# Refining a minibinder against a fumarylacetoacetase-like protein

The starting design was a 77-residue helical minibinder directed at a fumarylacetoacetase-like C-terminal domain-containing protein from Actinomycetota. All structures and binding effects described here were computed, not measured.

Target sequence: MRLCMFHPLEHPMERGWVGRVEGEHVVHLAAQTLQTFFSGGGSAREHAVYPLDGVRLLAPVLHPPAVRVFDSQTSFEFANPAAILGPEAEIVRHWSASNDQLQSLTLLARLAAVVGAEGALAGFTLCADWRAPGATPPKDRDFALGLAPVVVTLDELDLGPAEASVRVDGAERLVRPFPDFDWDAARNLAAEGTALFPGDVLVGPSAGRVDGLGEGDVVVLEHPDLGPLRQTVGSGA

Starting design: MTEVEKRMAAFLAEKAKEPPYKNLMAVKRKYGPNSNEFLALKQKFFEYLVDKAEERGFTDLYFSLAGDERVMNLVMG

Co-folded model of the target and the binder:
């Protein structure tokens, strides 16, 4: 399945409706969130069909209980779950007046797994990990984490060798393979001695980085089967 | 409020007094809002609400009940 949260263009919503993307259409499913859809057994009644160009796709998990970012197979750091942003989001990092040199942003291209029922990985999407390299950690990485709108379930996904592509204002700035990563081992590490909850996000190692991003830059992160994810760098205050 | 929103609010207020909702909230308190137990039962309760709205002929409310984030959040928290 290719699952999303969405709303019709004429009826804006923050969380939206659960949908299944099928070609140029979205099937509206009778579930409130992807978390309840997965915990409810991964099926739901179909309500209606919307043209894909008549909807806005949203963040697939708006309020994950936790976000874990793996820079290696054997370790992770927690990210700010309140910083999740969906497609078409404006990326804003407010700077102090004394930090004029700190307005440049960096994007790290990553894969993300969404936890479903009973700690199992339910599906995958793209993740845009936004950094402010002039700020002291963790203030360099706590303001924006982009998720692509479509979560592709494990039964329809081949995570074999694939390239991340990042375009800035249409110009190709990154084309690099995603690293090999054992998602089952990562999930098992994350679950050791603690609980994983539906809607938890595991973020894999970066395929690469794009530096020097500033106000007005339109960034598109792409993968052959996941995404795309489009976000725009906004003005800092 | 629209007429649809008024009917939805009255329907949800009625359901919030009934045992299925009280049981859902007891499961939420016992296991937490992020637990599989609560989220699985929340999905079943949502399907129950859809069925009950259909029994009343709330055909226009059917899509609103299924997807109106503002109204569903009044009941489900």
């Amino acid at each position: 399945m290719r699952l999303c949260m969405f709303h019709p263009l004429e009826h804006p919503m923050e969380r939206g409706w659960v949908g299944r993307v099928e070609g140029e259409h979205v099937v509206h499913l009778a579930a409130q969130t992807l978390q309840t859809f997965f915990s409810g057994g991964g099926s739901a009644r179909e309500h209606a069909v919307y043209p894909l160009d008549g909807v806005r796709l949203l963040a697939p998990v708006l309020h994950p209980p936790a976000v874990r970012v793996f820079d290696s197979q054997t370790s992770f750091e927690f990210a700010n779950p309140a910083a999740i942003l969906g497609p078409e989001a404006e990326i804003v990092r407010h700077w102090s007046a004394s930090n004029d040199q700190l307005q440049s942003l960096t994007l790290l291209a990553r894969l993300a797994a969404v936890v479903g029922a009973e700690g199992a990985l339910a599906g995958f999407t793209l993740c845009a990990d936004w950094r402010a390299p002039g700020a002291t950690p963790p203030k360099d990485r706590d303001f924006a984490l982009g998720l692509a709108p479509v979560v592709v379930t494990l039964d329809e996904l081949d995570l074999g060798p694939a390239e991340a592509s990042v375009r800035v204002d249409g110009a190709e700035r990154l084309v690099r393979p995603f690293p090999d990563f054992d998602w089952d081992a990562a999930r098992n590490l994350a679950a050791e001695g603690t609980a994983l909850f539906p809607g938890d996000v595991l973020v894999g190692p970066s395929a690469g980085r794009v530096d020097g991003l500033g106000e007005g830059d339109v960034v598109v992160l792409e993968h052959p089967d996941l995404g795309p994810l489009r976000q725009t760098v906004g003005s800092g205050a | 409020m629209t007429e649809v929103e008024k009917r939805m609010a009255a329907f949800l207020a009625e359901k919030a007094k009934e045992p299925p909702y009280k049981n859902l909230m007891a499961v939420k308190r016992k296991y937490g809002p992020n637990s599989n137990e609560f989220l699985a039962l929340k999905q079943k309760f949502f399907e129950y609400l859809v069925d009950k709205a259909e029994e009343r002929g709330f055909t226009d409310l059917y899509f609103s009940l299924a997807g109106d984030e503002r109204v569903m959040n009044l009941v489900m928290g």

The binder sat mainly on its third helix. Its L39, Q43 and F46 covered the target's A30–Q32 loop and the helix carrying T36, while its D51 and E54 formed salt bridges with target R45. At one end, binder N34 and N36 reached target F197 and E118, respectively. The fourth helix lay beside target R15, Q32 and H47.

## Design 1: V50I and M72Y

Binder V50, in helix 3, grazed target R45 and H47, while M72, in helix 4, rested against target Q32. They became isoleucine and tyrosine.

Predicted binding improved, and both replacements were kept. I50 only brushed target A30 and R45, and Y72 still met Q32. A flat ring may cover that glutamine better than a flexible methionine, although the paired change left the credit uncertain.

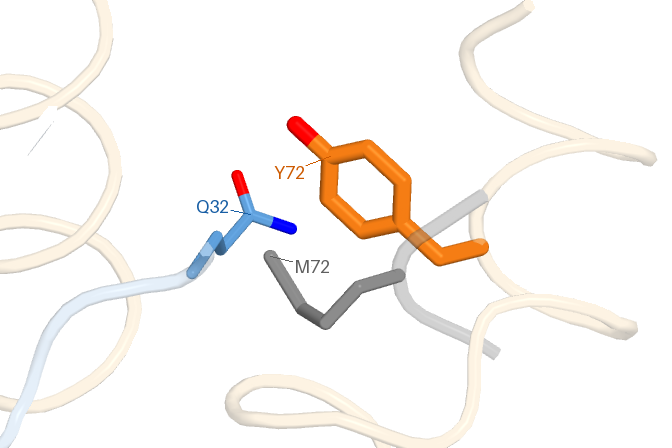
M72Y beside target Q32, with the old side chain in gray, the new one in orange and target residues in blue. The close-ups each come from a single predicted structure, whose polar contacts are dashed; the description keeps to bonds found in a majority of the models.

## Design 2: K42F

Binder K42, in helix 3, made only glancing contact with target Q32 and T36. Phenylalanine took its place.

This ranked better and became the best design so far. F42 settled against both residues, probably burying their surfaces more effectively than lysine had. The binder also shifted, bringing its I50 and D60 to target H47 and pairing D60 with target R45, while Y62 left H47 and E69 loosened from target R15.

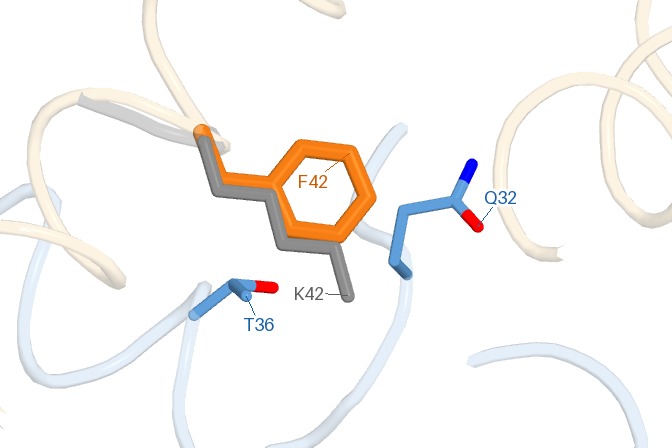
K42F with target Q32 and T36.

## Design 3: S64L

Binder S64, in helix 4, was hydrogen-bonded to target H47. It was replaced by leucine, which has no hydroxyl.

Predicted binding was essentially unchanged, and serine stayed. L64 found no lasting partner. Binder Y62 and F63 met H47 in place of I50 and D60, so one set of contacts may have compensated for another.

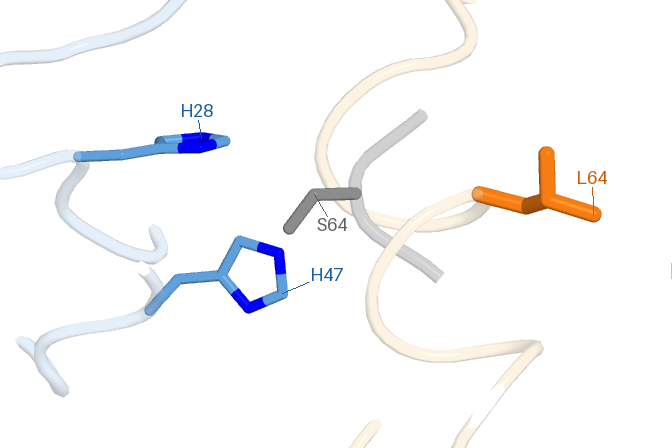
S64L with target H28 and H47.

## Design 4: I50E

Binder I50 lay against target R45 and H47. Glutamate put a negative charge there.

The ranking hardly moved, so I50 was retained. E50 formed a salt bridge with R45 and a hydrogen bond with H47, but binder E54 and D60 lost their bridges to R45. The acids seemed to compete for one arginine.

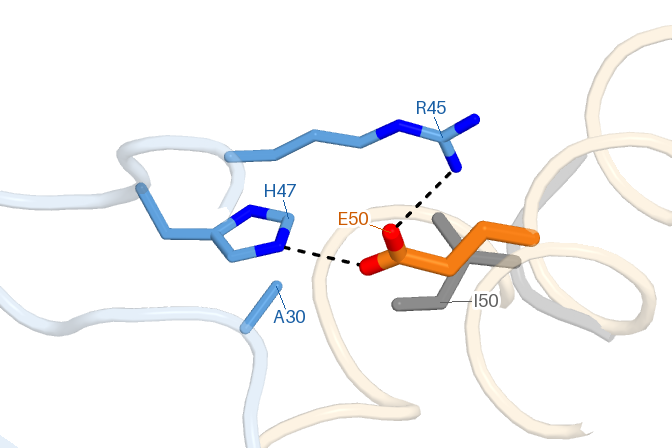
I50E with target A30, R45 and H47.

## Design 5: E69T and Y72L

In helix 4, binder E69 skimmed target R15, and Y72 lay against target R15 and Q32. They became threonine and leucine.

The pair ranked worse and was dropped. L72 still reached both residues, but T69 had no persistent contact. Binder D68 lost its salt bridge to R15, and D60 its hydrogen bond to target H47. Either replacement could have unsettled the helix.

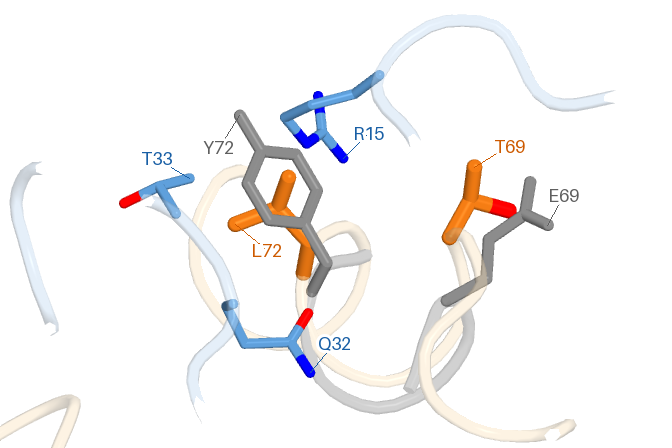
Y72L and E69T with target R15, Q32 and T33.

## Design 6: Y72T

Binder Y72, spanning target R15 and Q32, was changed on its own to threonine.

Predicted binding was reduced, and tyrosine remained. T72 hydrogen-bonded to Q32 but no longer reached R15. A small polar group apparently could not substitute for the ring, whose broad face suits the flat ends of arginine and glutamine side chains.

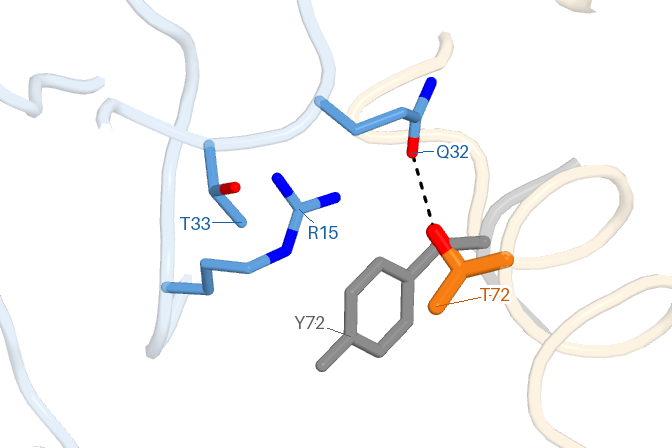
Y72T with target R15, Q32 and T33.

## Design 7: D68Y and E69Y

Binder D68 formed a salt bridge with target R15 and leaned on target W17, while E69 lightly touched R15. Both became tyrosine.

This design ranked far worse and was discarded. It could not be placed reliably on the target, so its contacts were unknown. Adjacent bulky rings may have crowded this part of the interface, but neither could be blamed individually.

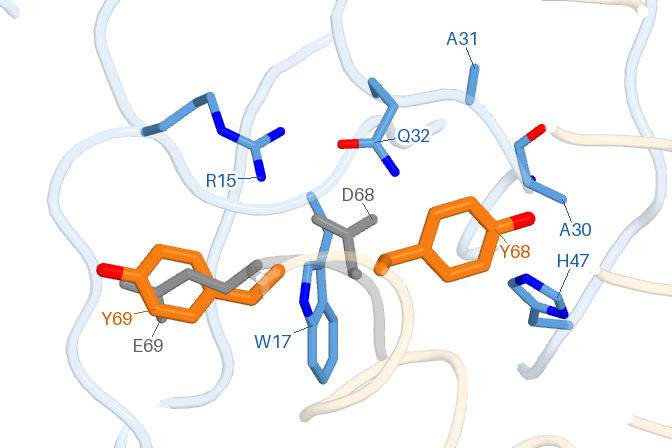
D68Y and E69Y, laid onto the earlier design's pose, with target R15, W17, A30, A31, Q32 and H47.

## Design 8: F42K and Y72M

Binder F42 covered target Q32 and T36, and Y72 covered target R15 and Q32. Both were returned to their starting residues.

Predicted binding fell sharply, so the rings stayed. K42 made only faint contact, M72 reached Q32 alone, and binder D60 lost hold of target R45 and H47. The result agreed with designs 2 and 6, suggesting that both aromatic residues helped seat the binder around Q32.

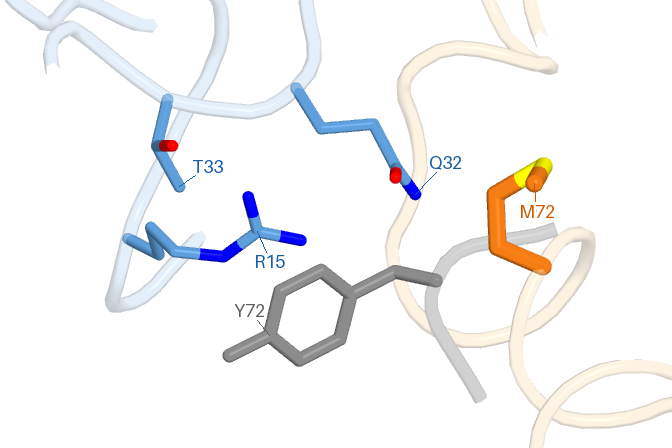
Y72M with target R15, Q32 and T33.

## Design 9: E69Q and N73D

Binder E69 was only just in contact with target R15, and N73, a turn further along helix 4, had no regular partner. They became glutamine and aspartate.

The design ranked better, and both replacements were carried forward. Q69 hydrogen-bonded to R15, while D73 remained unengaged. The new bond may have helped, as might moving the negative charge away from the target's nearby E14. The two effects were not separated.

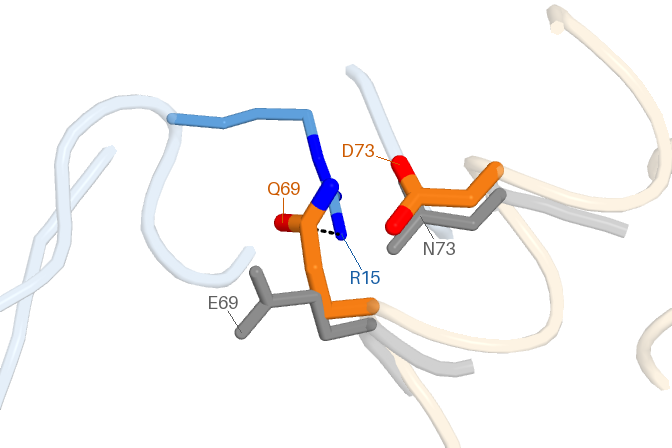
E69Q and N73D with target R15.

## Design 10: L39S

Binder L39, in helix 3, nestled against target T36 and P198. It was shortened to serine.

No clear change in predicted binding followed, and leucine was kept. The new serine hydrogen-bonded to the backbone of target Q35 and to the target's own S39. These polar contacts plausibly made up for the lost hydrophobic ones.

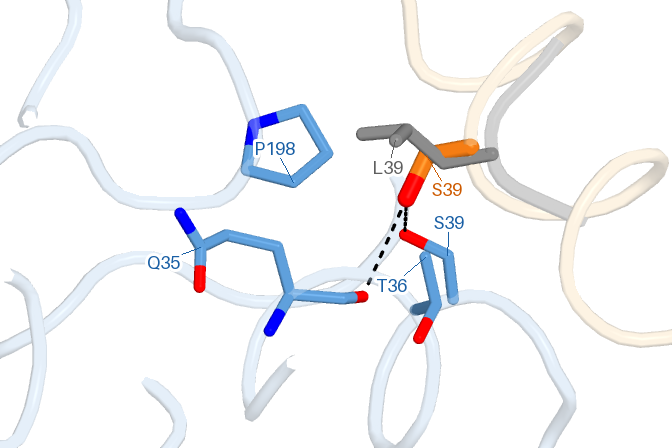
Binder L39S with target Q35, T36, S39 and P198.

## Design 11: E54I and Y72K

Binder E54, in helix 3, was salt-bridged to target R45, and Y72 rested on target R15 and Q32. They became isoleucine and lysine.

This ranked worse than the best design so far and was set aside. I54 scarcely reached R45. K72 kept both of tyrosine's partners and added hydrogen bonds involving target G16 and Q32. Losing the ring, placing a positive charge near R15 or removing the salt bridge could each have outweighed those bonds.

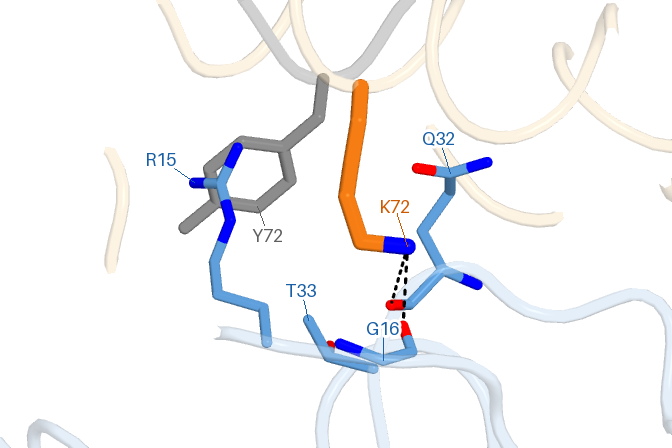
Y72K with target R15, G16, Q32 and T33.

## Design 12: E54D and Y72L

Binder E54, paired with target R45, was shortened to aspartate. Y72, against target R15 and Q32, became leucine.

A large drop in predicted binding ruled the pair out. D54 kept its charge but apparently lacked the reach for R45. L72 touched only R15, with binder V71 meeting Q32 instead. The loss fitted a preference for tyrosine at 72, though the share due to E54D was unknown.

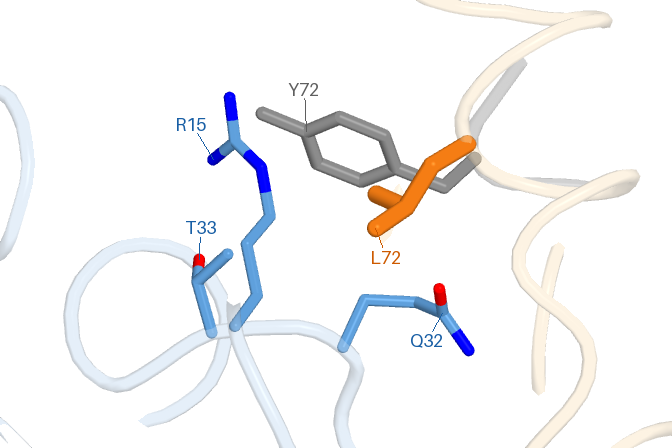
Y72L with target R15, Q32 and T33.

## Design 13: V71E

Binder V71, in helix 4, sat at the fringe of target Q32. Glutamate replaced it.

The design ranked worse, leaving valine in place. E71 did hydrogen-bond to Q32, so the contacts alone did not explain the result. Partly shielding a charge from water may have cost more than the bond returned.

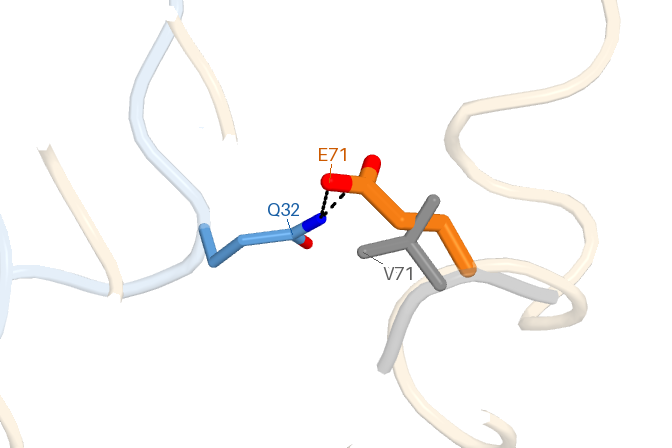
V71E with target Q32.

## Design 14: Q43H and Y72I

Binder Q43 fitted against target A31, T36 and G40, hydrogen-bonding to T36 and the backbone of A30. Y72 lay over target R15 and Q32. They became histidine and isoleucine.

Predicted binding was greatly reduced, and neither replacement was adopted. H43 occupied the same site but traded glutamine's hydrogen bonds for one to the backbone of target S43. I72 kept tyrosine's partners. The rigid histidine may have fitted less well, but the missing tyrosine ring was also a plausible cause.

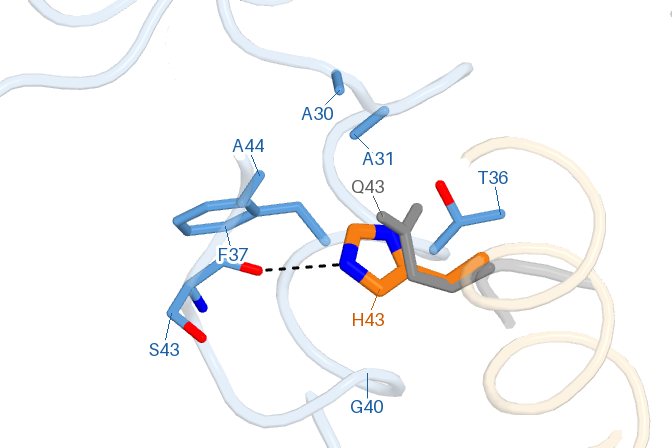
Q43H with target A30, A31, T36, F37, G40, S43 and A44.

## Design 15: K52E and Y62E

Neither binder K52, in helix 3, nor Y62, in helix 4, touched the target consistently. Both became glutamate.

Predicted binding improved, making this the best design so far. Neither glutamate engaged the target. Elsewhere, binder D68 gained contact with target W17, and E54 lost its bridge to target R45. These changes offered no clear explanation, and an indirect effect through overall charge or helix arrangement was possible.

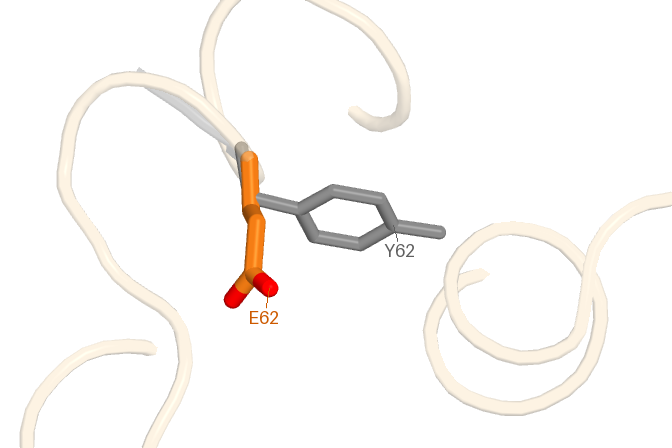
Y62E, with no target residue close enough to be drawn.

## Design 16: D68G

Binder D68 was salt-bridged to target R15, touched target W17, and hydrogen-bonded to target Q32 through both side chain and backbone. Glycine removed the side chain.

The design ranked about the same, and aspartate was retained. G68 kept only the backbone bond, and binder Q69 also lost its bond to R15. These polar contacts evidently added little overall, perhaps because water could replace them. In hindsight, design 7 more likely suffered from added bulk than from losing D68.

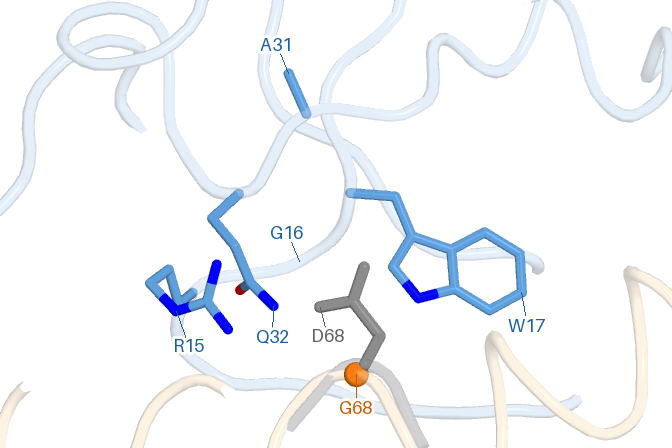
D68G with target R15, G16, W17, A31 and Q32.

## Design 17: L65I

Binder L65, in helix 4, lay against target H11 and W17. It was exchanged for its isomer, isoleucine.

Predicted binding was effectively unchanged, and L65 stayed. I65 met the same rings, suggesting that this patch accepted either branching pattern.

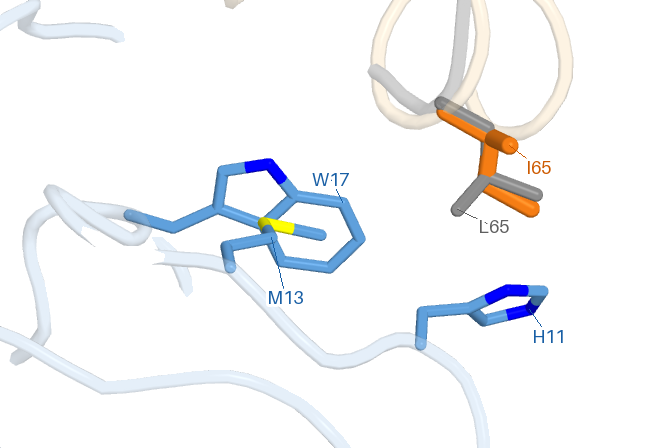
L65I with target H11, M13 and W17.

## What the predictions favor

The best design overall was design 15, which carried K42F, V50I, K52E, Y62E, E69Q, M72Y and N73D. It ranked far better than the start and had a confidently predicted interface.

Final design: MTEVEKRMAAFLAEKAKEPPYKNLMAVKRKYGPNSNEFLALFQKFFEYLIDEAEERGFTDLEFSLAGDQRVYDLVMG

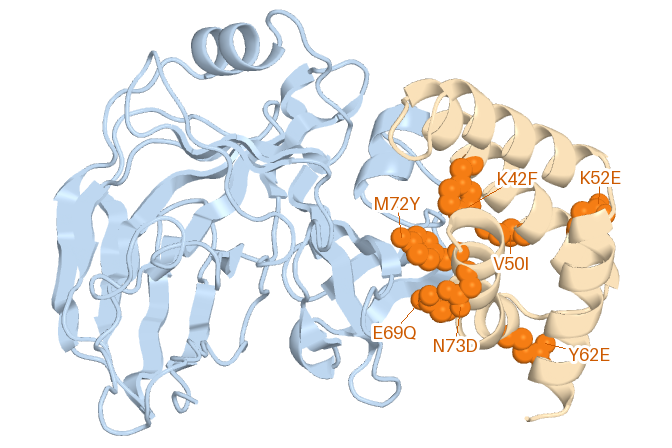
The final complex, with the target in pale blue, the binder in pale orange and side chains that differ from the start as orange spheres.

Above all, the predictions favored aromatic side chains around target Q32: phenylalanine at binder 42, also covering target T36, and tyrosine at 72, also covering target R15. Binder Q43 and F46 held the target's A30–Q32 loop, and N34 and N36 held the far edge. Of these four, only Q43 was varied, and never alone.

Other binder positions were more permissive. Position 39 accepted leucine or serine, 50 isoleucine or glutamate, 64 serine or leucine, 65 leucine or isoleucine, and 68 aspartate or glycine. Binder D51 supplied the remaining salt bridge to target R45, and an extra acid at 50 brought no predicted gain. Q69 with D73, and E52 with E62, were favored as pairs.

The changes to avoid, on these predictions, were giving up either ring at 42 or 72, placing glutamate at 71, and putting tyrosines at both 68 and 69. Covering the surface around target Q32 appeared to matter more than adding hydrogen bonds to it.